# Designing a minibinder against an archaeal NusA-like factor

The target is the NusA-like transcription termination signal-binding factor from Archaea.

Target sequence: MIRKLVFQDIQYINLFERVTRARPSDCFTYGIFLIFIVQEDQLSRAIGQHGVNAKKLSAVLNRRVKVISYNGNEVEFIHSIISPVRVKEVKVENGVVSIRAGPQSKALIIGKNSSRLKELKNILERYFKIDMIRVM

Starting binder sequence: DITAAQAEEFIRKIEADAKGLRDLTGGDELEELKAMYELIAEGAENLADTPVEEWDEDQRAAFRAFPAYFDENQPEVERLLQ

Predicted structure:
Amino acid sequence: MIRKLVFQDIQYINLFERVTRARPSDCFTYGIFLIFIVQEDQLSRAIGQHGVNAKKLSAVLNRRVKVISYNGNEVEFIHSIISPVRVKEVKVENGVVSIRAGPQSKALIIGKNSSRLKELKNILERYFKIDMIRVM
Amino acid sequence: DITAAQAEEFIRKIEADAKGLRDLTGGDELEELKAMYELIAEGAENLADTPVEEWDEDQRAAFRAFPAYFDENQPEVERLLQ
């Protein structure tokens, strides 16, 4: 199924474009963040000098806004989504994402009833083939 | 060992600091700090939905790790919130 867009997502995308003059290709919730995906060549414009656009969006939306891009590097993309949570290692091999993390980071990445982990998997499936995520 | 009173006290402290930090403006390091305090407060609340006496060893290890970030950053947070 093509990704389900709700009216709220359309409003977020339109506001983002109005503030930044860049149109995101995607918008999704990840934990406390509202994440916008833009093309790599528009990332600097979207964020603005000293992050001014991201800060303005966060204030207007009353949400933590993160602006990222996907350039084909799965490991970098995963790090950008889970930031500021730091992990020891991320590997992507044969459809399996393996994340090695200490106890704090592991709890934050998995979330209540694996809800954060499910959010992460749903996001990654839009960009590359993934069968499972293991946090160890 | 971890008691329910200790867990509840930590949650109150970090939630108060996360709230106090929320309106501050600054560079990327401050935004990361604000986000981590909110994330850890959420994570600690999620663990506390289970009575401490019923925690398994993974849950105990996770909660022991939460204060380390808090303690490491408390001097800067106290300065910012003064």
């Amino acid at each position: 199924m093509i990704r389900k867009l709700v009216f709220q997502d359309i409003q977020y995308i339109n506001l983002f474009e109005r503030v930044t003059r860049a149109r995101p290709s995607d918008c999704f919730t990840y934990g406390i963040f509202l994440i916008f995906i833009v093309q790599e060549d528009q990332l600097s414009r979207a964020i603005g000098q000293h992050g001014v656009n991201a800060k303005k969006l966060s204030a207007v939306l009353n949400r933590r806004v993160k602006v990222i891009s996907y350039n084909g590097n799965e490991v970098e993309f995963i790090h950008s989504i889970i930031s500021p949570v730091r992990v020891k290692e991320v590997k992507v091999e044969n459809g399996v994402v393996s994340i090695r993390a200490g106890p704090q980071s592991k709890a934050l990445i998995i979330g209540k009833n694996s809800s954060r982990l499910k959010e992460l998997k749903n996001i990654l499936e839009r960009y590359f083939k993934i069968d499972m995520i293991r946090v160890m | 060992d971890i008691t329910a009173a200790q867990a509840e006290e930590f949650i109150r402290k970090i939630e108060a600091d996360a709230k106090g930090l929320r309106d501050l403006t600054g560079g990327d390091e401050l935004e990361e700090l604000k986000a981590m305090y909110e994330l850890i407060a959420e994570g600690a609340e999620n663990l506390a939905d289970t009575p401490v006496e019923e925690w398994d060893e993974d849950q105990r290890a996770a909660f022991r790790a939460f204060p380390a970030y808090f303690d490491e950053n408390q001097p800067e947070v106290e300065r910012l919130l003064q």

Every structure and binding outcome here is a computed prediction, with no measured affinity behind it.

## The faces of helices 2 and 3

The first candidate mutates the starting binder, our initial working design, with Glu38Pro. Glu38, in helix 2, rests against the target's Arg64 and forms a salt bridge with it. In silico, affinity declines sharply, and no reliable bound arrangement emerges. Proline has no charge and cannot donate a backbone hydrogen bond, so it probably both removes the bridge and distorts the helix.

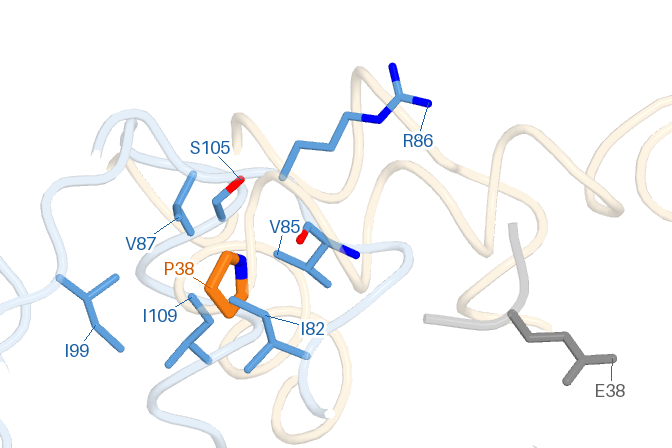
Glu38Pro overlaid on the earlier design's pose near the target's Val85, Arg86 and Val87, with the old side chain gray, the new one orange and target residues blue. In every panel, a dashed line is a polar contact in that particular model; the description keeps to bonds found in a majority of the models.

Next is Phe66Ile in helix 3, where the phenylalanine lies against the target's Gln104 and Leu108. The prediction is a large regression from the working design, with no trustworthy complex. Isoleucine is also hydrophobic, but it is shorter and branched near the backbone, and likely cannot cover the same surface as the ring.

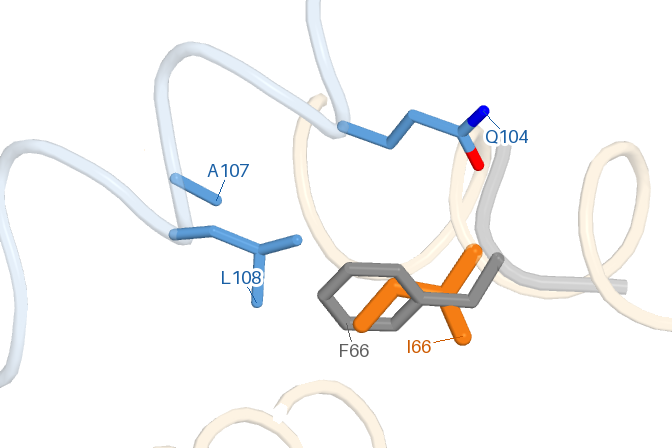
Phe66Ile with the target's Gln104, Ala107 and Leu108.

The third candidate combines Ala35Phe, Leu39Phe and Ala62Gly. Ala35 contacts the target's Arg64 and Pro84, Leu39 contacts its Ile32 and Pro84, and Ala62 grazes its Pro103 and Ala107. In terms of predicted binding, this is a long step backward, and the binder's placement becomes uncertain. Two new rings may crowd the surface around Pro84, or glycine may loosen helix 3; the effects cannot be separated.

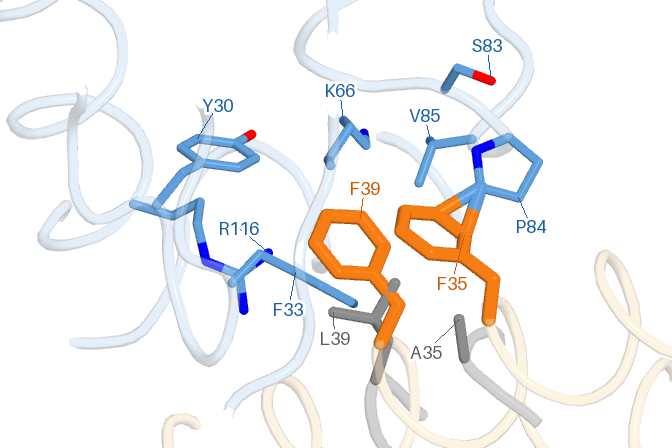
Leu39Phe and Ala35Phe with target residues including Phe33, Pro84 and Val85.

Ala35His changes only the small binder residue that meets the target's Arg64 and Pro84. It renders the modelled binder much less sticky, with no dependable docking. Since this mutation stands alone, it suggests that helix 2 approaches the target too closely here to admit a ring.

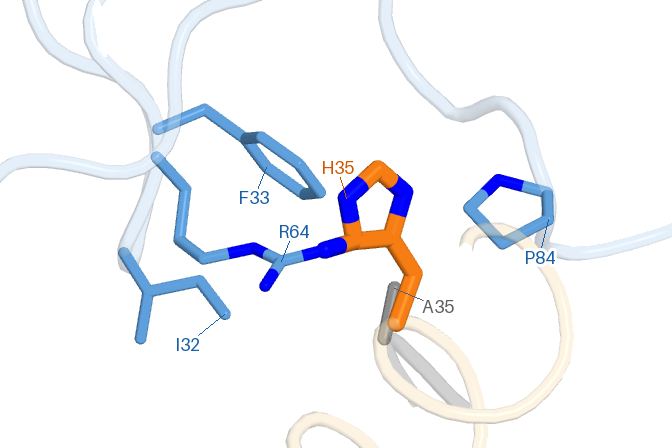
Ala35His with the target's Ile32, Phe33, Arg64 and Pro84.

Tyr69Trp enlarges a helix 3 residue that only brushes the target's Gln104. When it is introduced, predicted binding declines. The tryptophan does settle against Gln104, so the contacts do not explain the loss. More contact need not mean a better design.

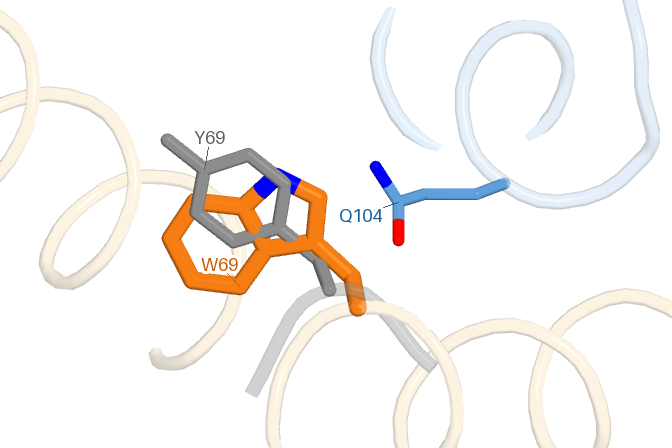
Tyr69Trp with the target's Gln104.

## Around the target's Arg64 and Pro84

Still on the starting binder, we make Arg22His, Ala35Tyr and Leu39Met. Arg22, in helix 1, skims the target's Asn62, while Ala35 meets its Arg64 and Pro84, and Leu39 its Ile32 and Pro84. Computed affinity falls far below the working design's, and no convincing complex forms. Given the histidine result, tyrosine at 35 is a reasonable suspect, though the other mutations may contribute.

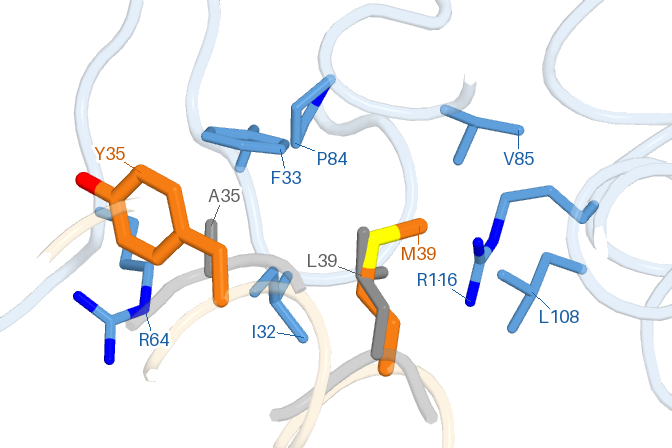
Leu39Met and Ala35Tyr with target residues including Ile32, Arg64 and Pro84.

The next candidate carries Arg22Val, Glu32Trp and Met36Ile. Arg22 has just its light contact with the target's Asn62. Glu32 and Met36 both lie on the target's Pro84, and Glu32 also pairs with its Arg86. The model reports a severe regression and cannot place the binder reliably. Tryptophan cannot keep the salt bridge, and isoleucine lacks methionine's flexible reach; either could matter.

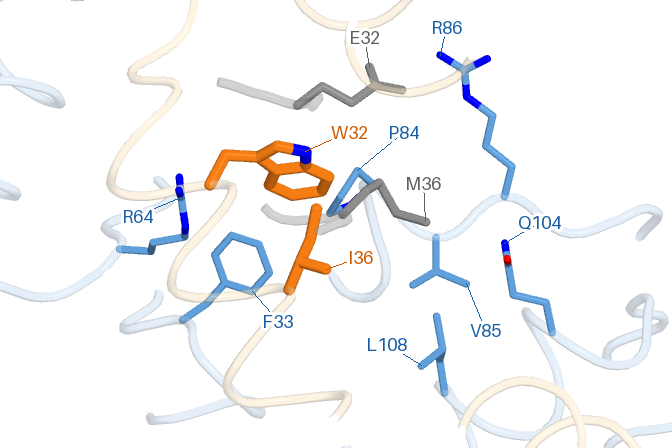
Met36Ile and Glu32Trp overlaid on the earlier design's pose, with target residues including Pro84, Val85 and Arg86.

Now consider Glu31Lys, Ala65Gly and Phe66Tyr. Glu31 forms a salt bridge with the target's Arg64, Ala65 touches its Gln104, and Phe66 covers its Gln104 and Leu108. For predicted binding, the set is a major step backward, leaving the bound geometry unresolved. Each mutation has a plausible cost: lysine brings positive charge toward arginine, glycine gives up a packing methyl group, and tyrosine adds a hydroxyl near a hydrophobic contact.

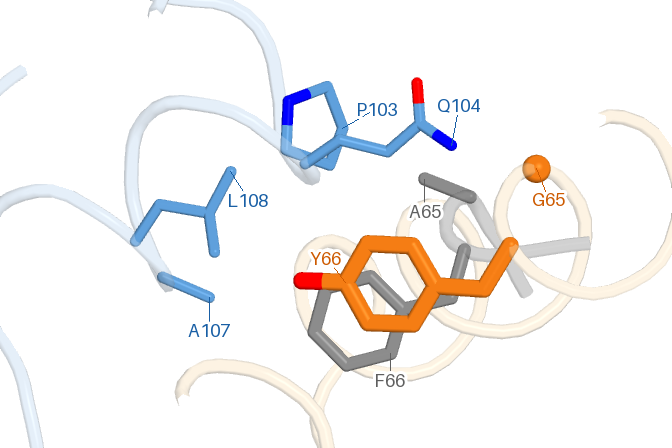
Phe66Tyr and Ala65Gly with the target's Pro103, Gln104, Ala107 and Leu108.

Glu32Pro, Ala35Tyr and Glu42Tyr all fall in helix 2. Glu32 engages the target's Pro84 and Arg86, Ala35 its Arg64 and Pro84, and Glu42 forms a salt bridge with its Arg116. Together they leave the binder far less sticky in the prediction, without a credible pose. Two bridging acids disappear, a proline enters the helix and position 35 grows, so no single cause can be assigned.

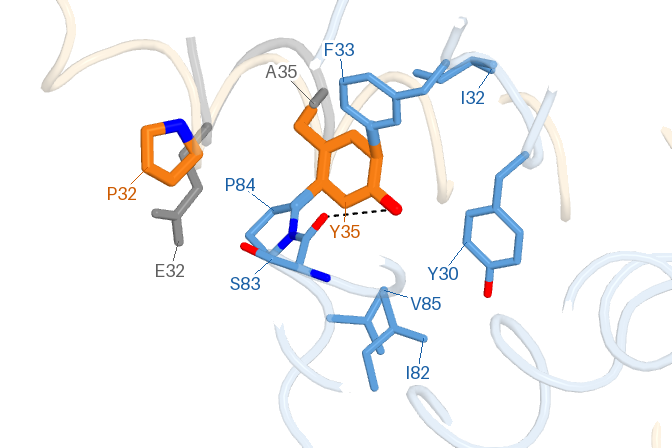
Ala35Tyr and Glu32Pro with target residues including Ile32, Phe33 and Pro84.

## Along helix 2

Leu39Tyr, Ile40Trp and Glu42Ser alter the middle of the helix. On the target, Leu39 touches Ile32 and Pro84, Ile40 touches Gln104, and Glu42 pairs with Arg116. With these introduced, modelled binding drops steeply and no binding mode is well supported. The large rings may not fit where aliphatic side chains sat, and serine cannot replace the acid's charge.

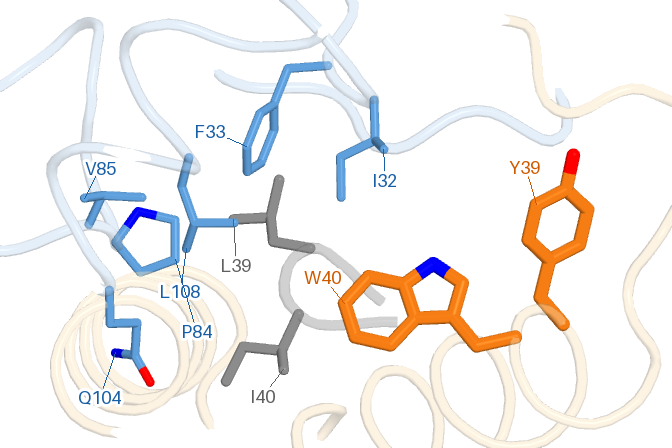
Leu39Tyr and Ile40Trp overlaid on the earlier design's pose, with target residues including Ile32, Pro84 and Gln104.

Farther along, Asp49Pro replaces the salt-bridge partner of the target's Lys112. In silico, affinity declines greatly, and the complex is no longer predicted with confidence. As at position 38, lost charge and a disturbed helix are both plausible causes, so this does not measure the worth of the bridge alone.

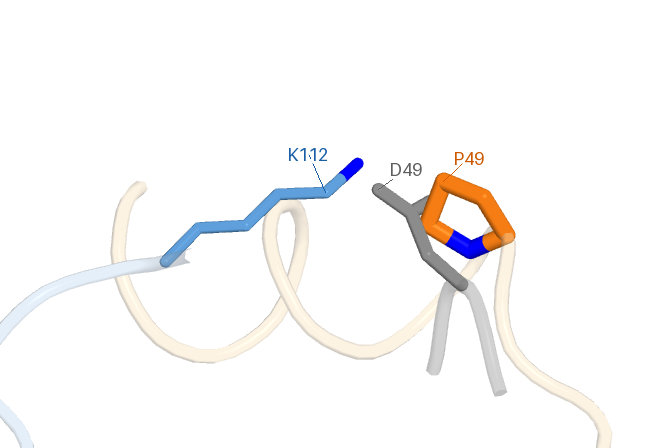
Asp49Pro with the target's Lys112.

Lys34Glu, Ala35Met and Leu39Ala come next. Lys34 sits near the like charge of the target's Arg64, and Ala35 and Leu39 flank its Pro84, also touching Arg64 and Ile32 respectively. The computed result is a large regression with no settled pose. Glutamate should suit a nearby arginine, but any benefit may be overwhelmed by crowding at 35 or lost packing at 39.

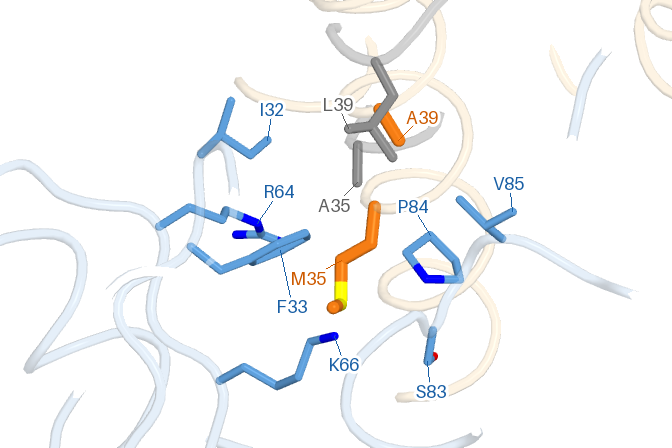
Ala35Met and Leu39Ala with target residues including Ile32, Arg64 and Pro84.

## The loop and the margins of the interface

The next candidate joins Glu15Lys in helix 1, Thr25Asp in the following loop and Glu72Lys in helix 3. None of the original residues keeps a steady contact with the target. In terms of predicted binding, the trio is an improvement, and it becomes the working design. Asp25 forms a salt bridge with the target's Lys55, neither new lysine engages the target, and the binder's Lys34 no longer sits close to Arg64. The new charge pair is an appealing explanation, but no variant tests it separately.

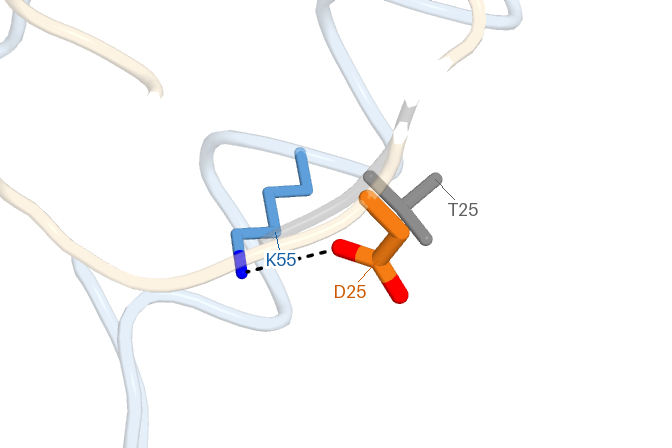
Thr25Asp with the target's Lys55.

On this new background, Tyr37Phe removes a hydroxyl from a helix 2 residue with no persistent target contact. The binder is predicted to be about as sticky as before, and the mutation is not kept. Phe37 also stays clear of the target. The binder's Lys34 returns to the vicinity of the target's Arg64, which suggests that this repulsion costs little.

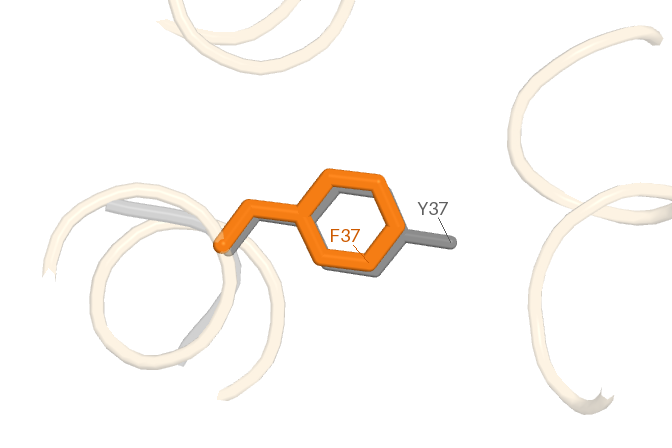
Tyr37Phe, with no target residue near enough to draw.

Asp23Lys reverses the charge of a loop residue that has no regular partner on the target. When it enters the working design, predicted binding holds steady, and Asp23 is retained. The lysine finds no partner either, which probably explains why the sign of the charge matters so little here.

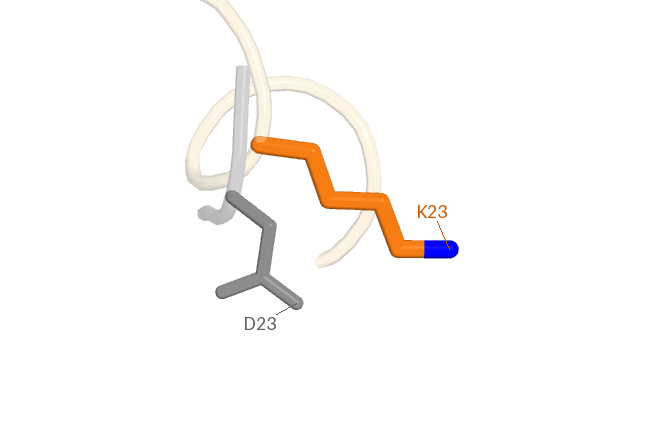
Asp23Lys, with no target residue close enough to show.

## The target's Arg116 and the supporting helices

Glu42Leu exchanges the acid that pairs with the target's Arg116 for a hydrophobic side chain. Computed affinity declines relative to the working design, so Glu42 stays. Leu42 makes no lasting target contact. The likely cost is the lost salt bridge, with no packing gained in return.

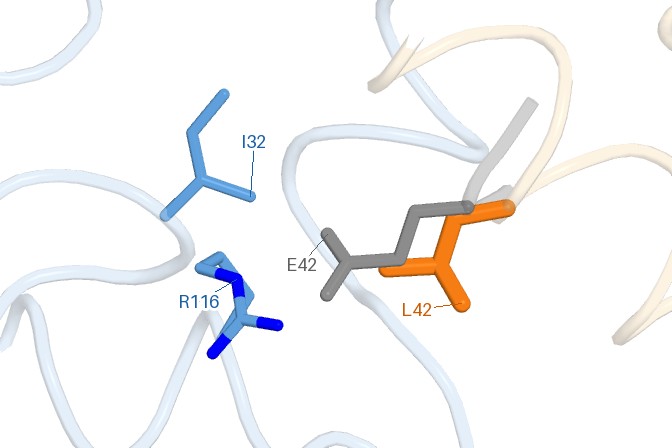
Glu42Leu with the target's Ile32 and Arg116.

Ala7Val enlarges a helix 1 residue that has no stable contact with the target. The prediction is an improvement, and Val7 joins the working design. The valine does not engage the target, but the binder's Asp58 gains a salt bridge with the target's Lys106. A small adjustment in how the binder's helices pack might bring that pair together, though the link is uncertain.

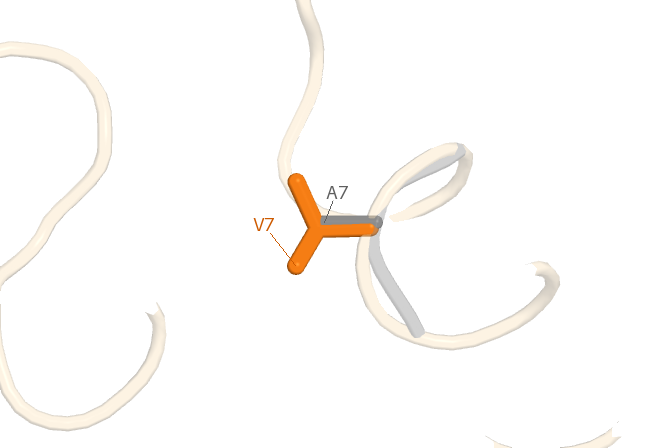
Ala7Val, with no target residue within drawing range.

Glu42Gln keeps the shape of the residue bridging to the target's Arg116 while removing its charge. For modelled binding, this is a step backward, and it is not adopted. Gln42 still hydrogen-bonds to Arg116, while the bridge from the binder's Asp58 to the target's Lys106 disappears. Taken with the leucine result, this suggests that position 42 needs the negative charge itself.

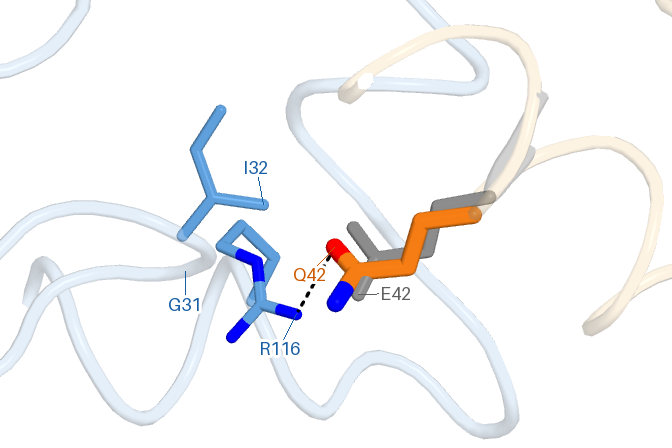
Glu42Gln with the target's Gly31, Ile32 and Arg116.

Pro67Val replaces a proline in helix 3 that makes no steady contact with the target. It renders the binder stickier in the prediction and is carried forward. Val67 remains out of contact, but its neighbours shift: Phe66 gains the target's Ala107, and Tyr69 now rests on the target's Gln104, which the binder's Ile40 leaves. Removing the proline may let helix 3 take a more regular shape and sit better on the target.

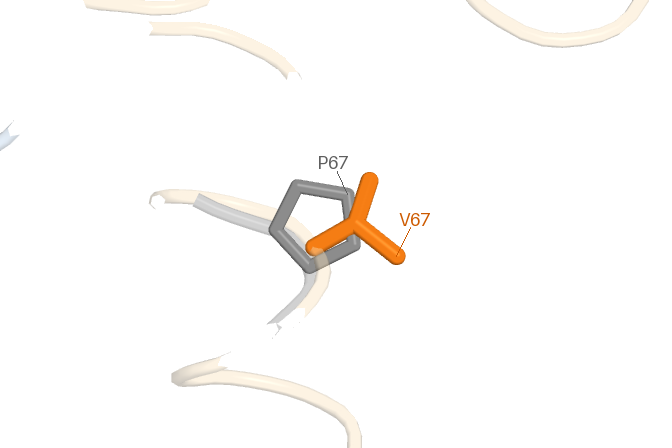
Pro67Val, with no target residue near enough to appear.

## What the target wants from a binder

The best design overall carries Ala7Val, Glu15Lys, Thr25Asp, Pro67Val and Glu72Lys. It is predicted to bind far better than the starting binder, with a confidently modelled interface.

Final binder sequence: DITAAQVEEFIRKIKADAKGLRDLDGGDELEELKAMYELIAEGAENLADTPVEEWDEDQRAAFRAFVAYFDKNQPEVERLLQ

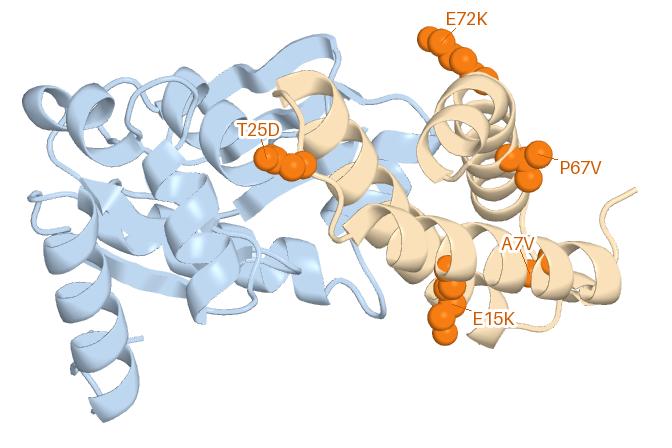
The whole final complex, with the target pale blue, the binder pale orange and side chains that differ from the start shown as orange spheres.

The predictions favor acidic side chains facing the target's basic ones. The binder's Glu31 and Glu38 pair with Arg64, Glu32 with Arg86, Glu42 with Arg116, Asp49 with Lys112 and Asp58 with Lys106. The evidence for charge is clearest at 42, where neither leucine nor glutamine does as well. At the target's Lys55, the binder's Gly26 provides a backbone hydrogen bond. The Asp25 bridge is not among the final contacts, so its value remains uncertain.

Between these charges, the models favor closely fitted nonpolar side chains. The binder's Ala35, Met36 and Leu39 gather on the target's Pro84, with Leu39 also reaching Ile32 and Leu108. Position 35 appears to need a small residue, while leucine at 39 was only ever changed alongside other mutations. In helix 3, Ala61 and Ala65 lie on the target's Pro103, Phe66 spreads its ring over Gln104, Ala107 and Leu108, and Tyr69 rests on Gln104.

The predictions argue against prolines in helix 2, bulk at 35, isoleucine at 66, tryptophan at 69 and loss of the acid at 42. They favor keeping the existing contact residues and tuning the positions around them, as valines at 7 and 67 do without engaging the target themselves.